User: How does a binder grip a surface where greasy side chains and exposed backbone lie among acidic residues? The target is the MobA/VirD2-like nuclease domain-containing protein from Enterocloster bolteae.

Target: MATVKVFGGKSYDDKYSGKNYTNYNALECVLNYMFREKGNRDDIIPEIKGGYGVNLESTETIIEDMRMVKDVYEKNGGRQLRHFSVNLSAEETETINDLNAFAYDISGYYGNRYQSVFAAHKKGRGVHIHVCVNSVSFVDGKKFSDRNGGLKEYKDYVNRLVQKHKDTNDKK

Starting 64-residue minibinder: QINFPPNMSKEEIEFTIKLFEKKAKKLSEQIIEVAETTGDREELFRLIDKLMTALRYIWELKKL

This is the structural model for those sequences.
């Protein structure tokens, strides 16, 4: 069973937390971490990256596009993003046919309405797929809000996708 | 290149384009104002970079 780890939240818990997520530089910090723009790059899986609603040419273009959506809707305040990882076991990593297609699907849950990007890091024999979701919808300008039961629904969605991608054969 | 979700309606695409075009117009007006007043080069380059970002986004949306 895949797990979902949410980053940020209460102020004392946070590497990329609510303090960082409530300032202009939060996007830069989280995205540079996810794409390993700074520090050790030994664990990055470069074939597994992508996103919705942004120019994926570079980390800088992703930041610019997300900031532009906030500017267009005049919603630059508050929490800047949501950051979480979908953590796959060694068994799940080995049995999912196309990890990049899987990553697009787990990002697509929010990516229908919000700019959403992903990158993957190795963790032992498993994979952690990091997802960053802009706080402002590019479709209607709504702020991303945590609702009661929303994380549980997403976890259920993720685990349905794990089974779907194990069962899906793209053997061409 | 921007990967947009497959379920954006025509109305949503058109509305988003119009909103970005409105922002691009305001950025153009700000560039002219800075050029006519302070001429601050750093501010001009910042505004121009923002304008280019908005225009690129519009262009990608118009491909849909």
């Amino acid at each position: 069973m895949a797990t979902v780890k949410v980053f940020g939240g209460k102020s004392y818990d946070d590497k990329y937390s609510g303090k960082n997520y409530t300032n202009y530089n939060a996007l830069e910090c989280v995205l540079n971490y996810m794409f390993r723009e700074k520090g050790n790059r030994d664990d990055i899986i470069p074939e597994i990256k992508g996103g919705y609603g942004v120019n994926l040419e570079s980390t800088e273009t992703i930041i610019e596009d997300m900031r532009m959506v906030k500017d267009v809707y005049e919603k630059n305040g508050g929490r800047q993003l949501r950051h979480f990882s979908v953590n796959l076991s060694a068994e799940e990593t080995e049995t999912i046919n196309d990890l990049n297609a899987f990553a697009y699907d787990i990002s697509g849950y929010y990516g229908n309405r919000y700019q959403s990007v992903f990158a993957a890091h190795k963790k032992g024999r498993g994979v952690h797929i990091h997802v960053c979701v802009n706080s402002v919808s590019f479709v209607d300008g709504k702020k991303f809000s945590d609702r009661n039961g929303g994380l549980k629904e997403y976890k259920d969605y993720v685990n349905r996708l794990v089974q779907k991608h194990k069962d899906t054969n793209d053997k061409k | 290149q921007i990967n947009f979700p497959p379920n954006m309606s025509k109305e949503e695409i058109e509305f988003t384009i119009k909103l970005f075009e409105k922002k691009a117009k305001k950025l153009s007006e700000q560039i002219i104002e800075v050029a006519e007043t302070t001429g601050d080069r750093e501010e001009l380059f910042r505004l121009i970079d923002k304008l280019m970002t908005a225009l690129r986004y519009i262009w990608e949306l118009k491909k849909l």

Expert: All structures and outcomes here are computed predictions rather than measurements, so real binding may differ. The binder's opening loop runs along target Tyr52 to Asn55, with binder Phe4 against target Gly53 and Phe138. Its two helices cover target Met68, Val69 and Val72 and form salt bridges nearby.

User: What do M8Q and K50Y do?

Expert: They are predicted to strengthen binding. In the binder's loop, Gln8 trades methionine's contact with target Phe138 for a hydrogen bond to the target's Asn112 backbone. In helix 2, Tyr50 replaces a salt bridge to target Asp71 with a hydrogen bond and lies against target Met68. Either mutation could be responsible, and both carry forward in the best design so far.

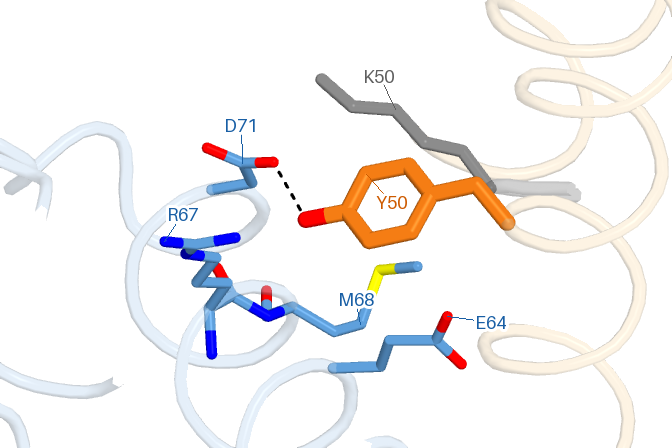
K50Y beside target Met68 and Asp71, with the old side chain gray, the new one orange and target residues blue. Here and below, any dashes link polar atoms that lie close in one sampled model; the text goes by what most predictions agree on, which may be fewer bonds.

User: And N3W with T16F?

Expert: Predicted binding is far weaker, with no reliable placement of the binder. Binder Asn3 ordinarily pairs backbones with target Gly53, while Thr16 in helix 1 hydrogen-bonds to target Tyr73 and the Phe138 and Val139 backbone. Phenylalanine lacks that hydroxyl, and either ring may crowd its site.

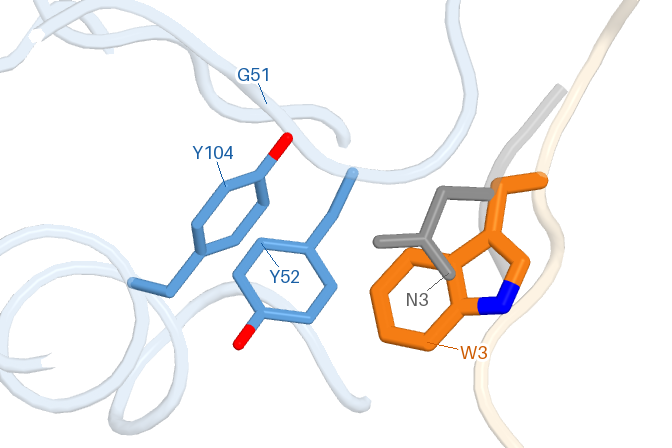
N3W near target Gly51, Tyr52 and Tyr104.

User: What about Q8T and T16L?

Expert: This candidate is predicted to weaken binding. Binder Thr8 loses the bond to target Asn112, and binder Leu16 rests against target Tyr73 and Phe138 without threonine's hydrogen bonds. Greasy contact seems a poor substitute for satisfying backbone groups.

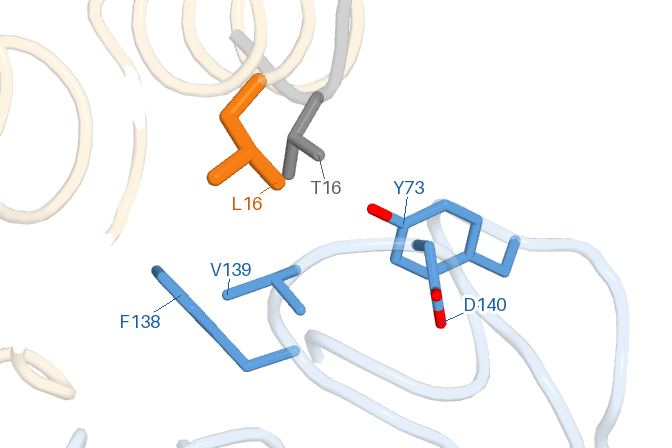
T16L among target Tyr73, Phe138 and Val139.

User: How do Y50I and Y57H fare?

Expert: They are predicted to weaken binding sharply, leaving the pose uncertain. Isoleucine cannot keep binder Tyr50's hydrogen bond to target Asp71. Tyr57, also in helix 2, bonds to the target's Gly53 backbone and Gln115, which histidine may be too short to reach.

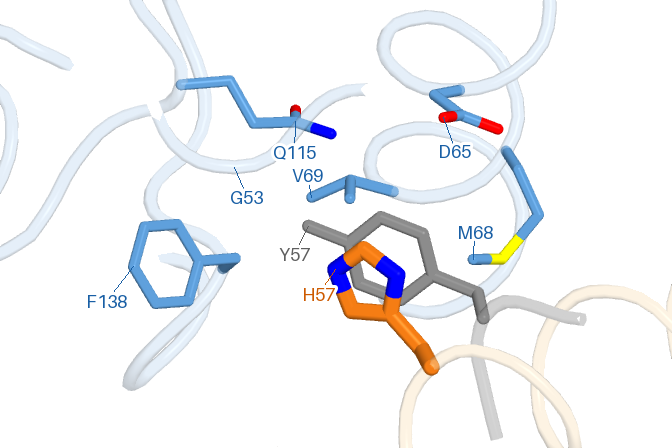
Y57H near target Gly53, Asp65 and Gln115.

User: What happens with N3Q and F20I?

Expert: Predicted binding is about unchanged, and neither is kept. Binder Gln3 retains the backbone bond to target Gly53 while its packing shifts from target Tyr52 to Tyr104. In helix 1, Ile20 loses target Val69 but still covers Met68 and Val72, which may suffice.

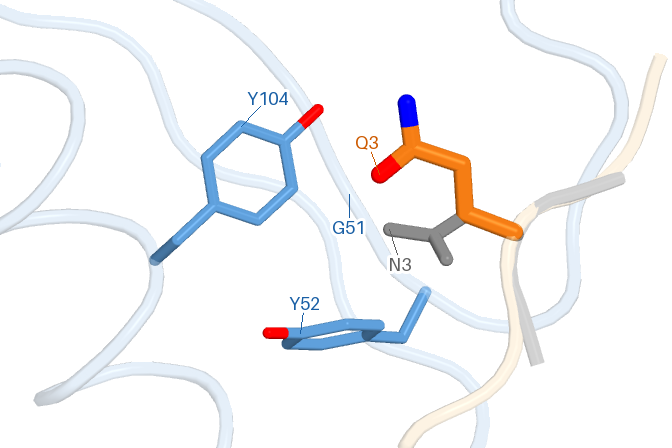
N3Q beside target Tyr52 and Tyr104.

User: And F4W with Y57S?

Expert: Binding is expected to weaken greatly. Binder Trp4 keeps phenylalanine's partners, but binder Ser57 only grazes target Asp65 and loses the bonds to target Gly53 and Gln115. That suggests the missing tyrosine matters, though tryptophan could share the blame.

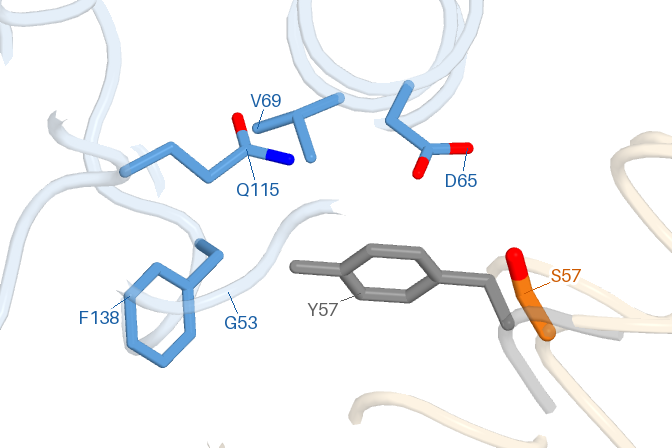
Y57S near target Gly53, Asp65 and Gln115.

User: What about F4Y and Y50F?

Expert: The pair is predicted to weaken binding severely, and no dependable pose emerges. It adds a hydroxyl where the binder meets target Gly53 and Phe138 and removes one beside target Asp71. Burying an unpartnered hydroxyl could be costly, but the effects cannot be separated.

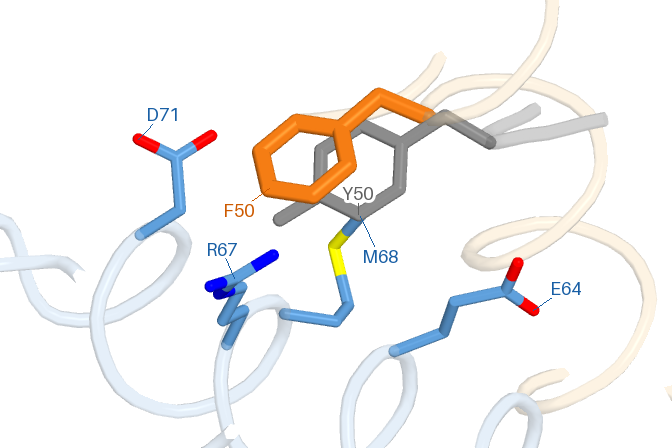
Y50F beside target Met68 and Asp71.

User: What do I2V and K23R do?

Expert: Predicted binding weakens drastically, without a trustworthy pose. The binder's loop residue Ile2 ordinarily lies along target Gly53, Val54 and Asn55, and Lys23 in helix 1 leans on target Val72. Those contacts do not explain so large a response to conservative mutations.

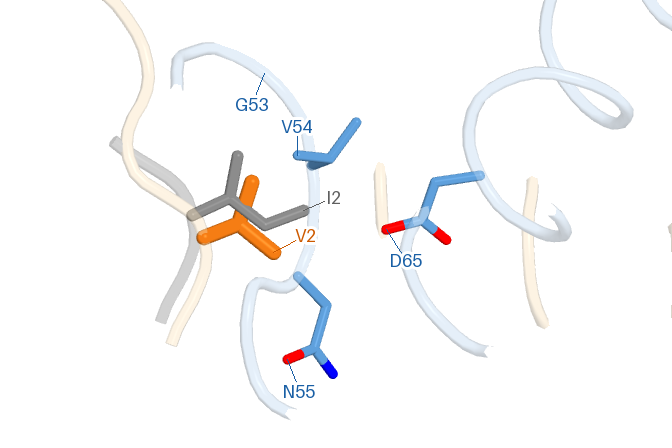
I2V alongside target Gly53, Val54 and Asn55.

User: Suppose F4Y and K23R are combined?

Expert: They are predicted to weaken binding greatly, again leaving the placement unresolved. The added hydroxyl may disturb packing at target Phe138, or arginine's broader tip may fit poorly at target Val72. Neither mutation appears alone, so both remain suspects.

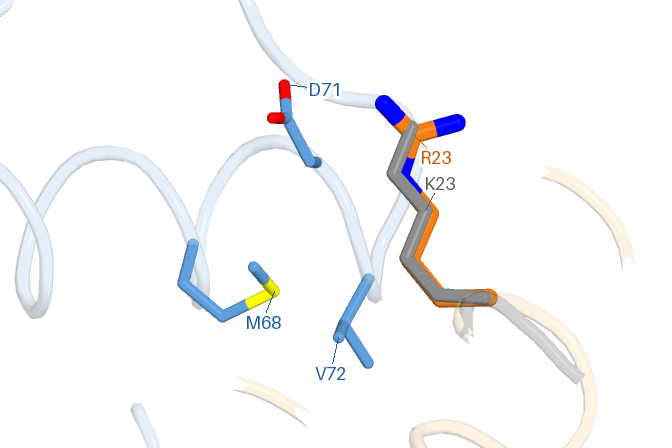
K23R near target Met68, Asp71 and Val72.

User: How about E12T and L27S?

Expert: Weaker binding is predicted. In helix 1, Thr12 still touches target Val139 and escapes the like charge of target Asp140, but forfeits glutamate's salt bridge to target Arg113. Binder position 27 has no steady target contact either way, though serine might destabilize the helix.

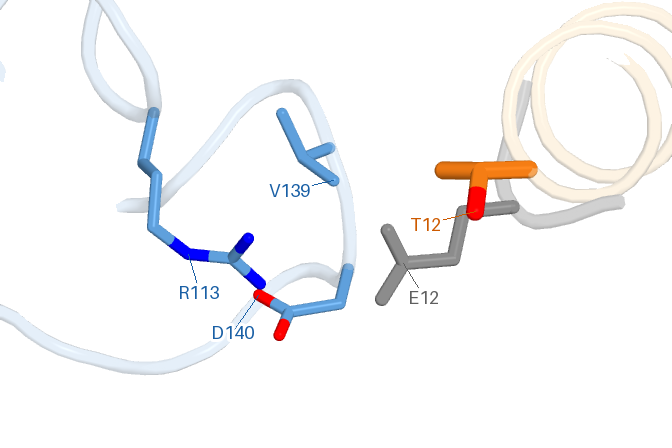
E12T among target Arg113, Val139 and Asp140.

User: And Q1T with F15E?

Expert: Predicted binding stays much the same, and neither carries forward. The binder's first residue skims target Val54 in both forms, while Glu15 in helix 1 loses only a glancing contact with target Tyr73. Both positions appear peripheral.

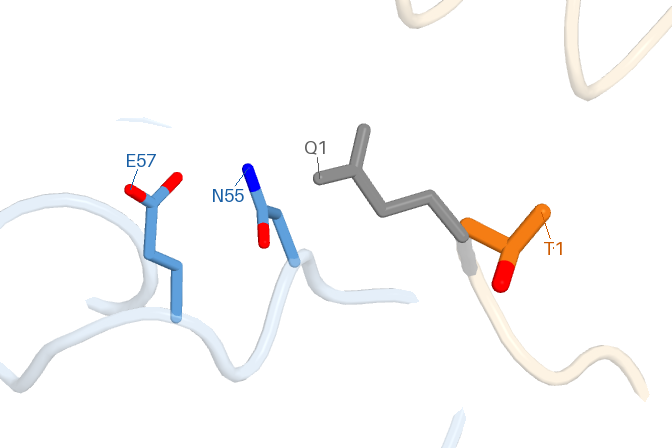
Q1T near target Asn55 and Glu57.

User: What happens with F4R and L19F?

Expert: This candidate is predicted to weaken binding steeply and cannot be placed with confidence. Binder Arg4 brings charge to a nonpolar contact with target Phe138. In helix 1, a rigid ring may not fit where Leu19 meets target Val72 and Tyr73.

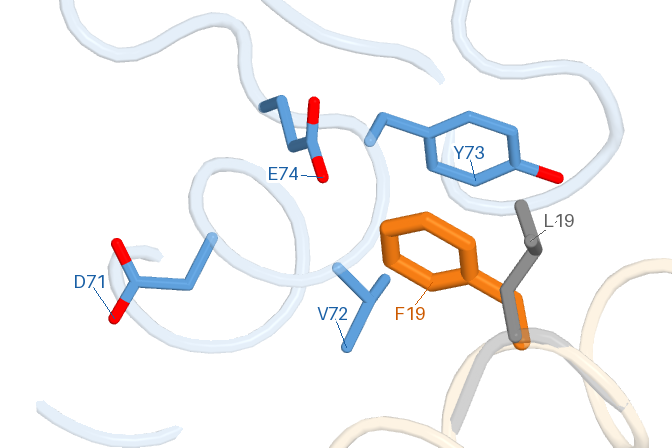
L19F near target Val72 and Tyr73, with the variant laid onto the earlier design's pose.

User: What about F4H and T53V?

Expert: Much weaker binding is expected. Binder His4 loses target Gly53 and scarcely reaches Phe138. In helix 2, Val53 still sits against target Glu64 and Met68 but lacks threonine's hydrogen bond to Glu64. Both losses plausibly contribute.

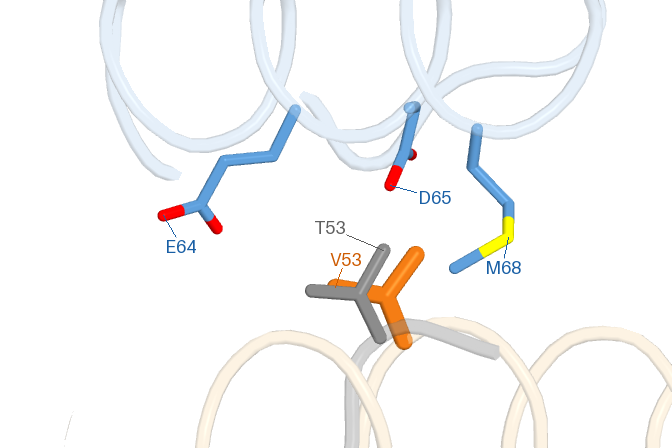
T53V beside target Glu64, Asp65 and Met68.

User: And P6Q with T53I?

Expert: These are predicted to weaken binding. The binder's loop loses proline's rigidity and its faint contact with target Asn112, and binder Gln8 no longer bonds there. Binder Ile53, like valine, keeps the packing but not the bond to target Glu64, hinting that the hydroxyl is useful.

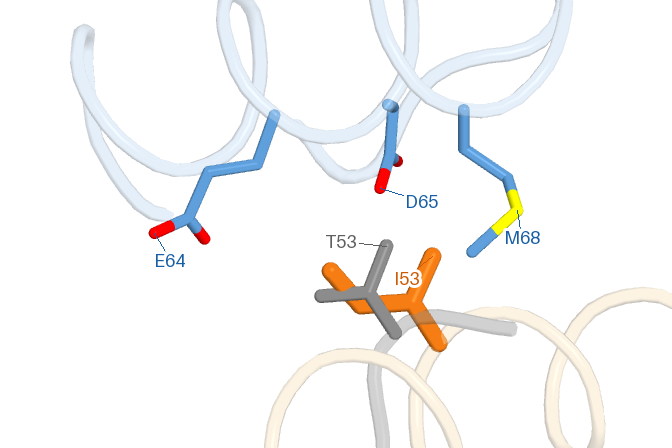
T53I beside target Glu64, Asp65 and Met68.

User: How do Y50K and A54D fare?

Expert: Predicted binding weakens greatly, and the binder adopts a different pose. Its Lys50 pairs with target Glu64 instead of Asp71, while its Asp54, also in helix 2, loses alanine's contact with target Met68. A carboxylate probably suits that greasy spot poorly.

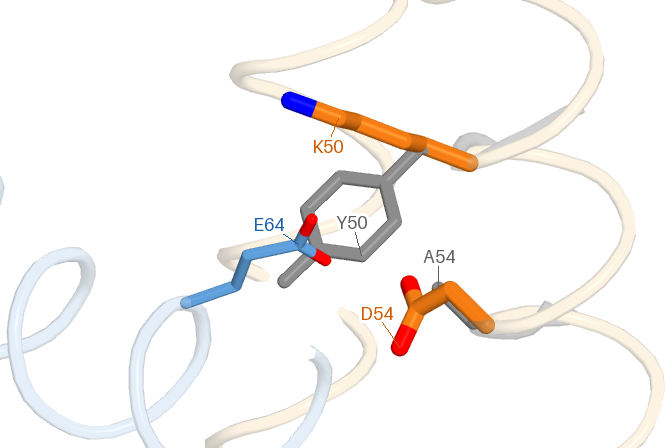
Y50K and A54D near target Glu64, with the old binder laid onto the new pose.

User: What about D49S with Y50K?

Expert: Together they are predicted to strengthen binding, and both are kept. Binder Lys50 lies against target Met68, as tyrosine does, and restores the salt bridge to target Asp71. Neighboring position 49 has no steady target contact before or after, but removing its negative charge may ease repulsion from this acidic surface.

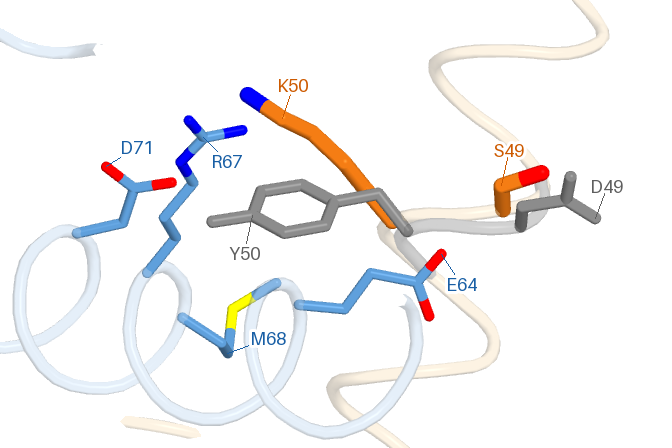
Y50K and D49S near target Glu64, Met68 and Asp71.

User: Which design comes out best overall?

Expert: That candidate does: QINFPPNQSKEEIEFTIKLFEKKAKKLSEQIIEVAETTGDREELFRLISKLMTALRYIWELKKL

It is predicted to bind far more strongly than the start, with a confidently modelled interface. Since binder position 50 returns to lysine, the net mutations are M8Q and D49S, whose separate contributions are unknown.

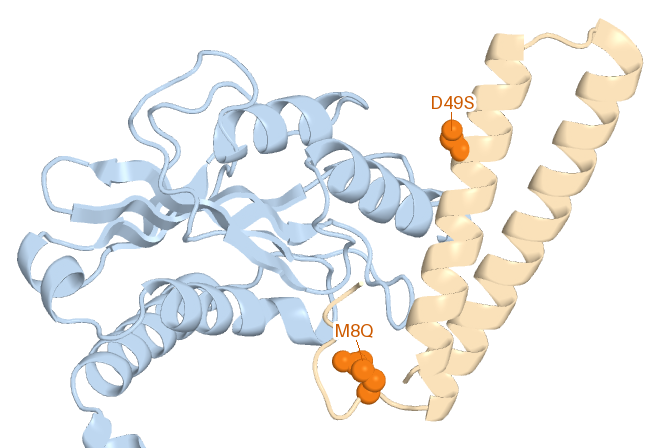
The final complex, with the target pale blue, the binder pale orange and side chains that differ from the start as orange spheres.

User: So what does this target want from a binder?

Expert: The predictions favor nonpolar cover for target Met68, Val69 and Val72, supplied by binder Leu19, Phe20, Lys23's long chain and Ala54. In the binder's loop, they favor Ile2 and Phe4 for packing, position 3 for backbone pairing and Gln8 for reaching the target's Asn112 backbone.

They also favor hydroxyls at binder Thr16, Thr53 and Tyr57, and complementary charges, with binder Glu12, Lys50 and Arg56 facing target Arg113, Asp71 and Glu64 respectively. Neutral serine appears to suit binder position 49, while positions 1, 3, 15 and 20 seem to allow some variation.

Because the mutations come in pairs, these preferences are inferences. The predictions argue against replacing binder Phe4, shortening Tyr57, making Thr16 or Thr53 purely hydrophobic, swapping Lys23 for arginine, or placing an acid at position 54 against the target's methionine.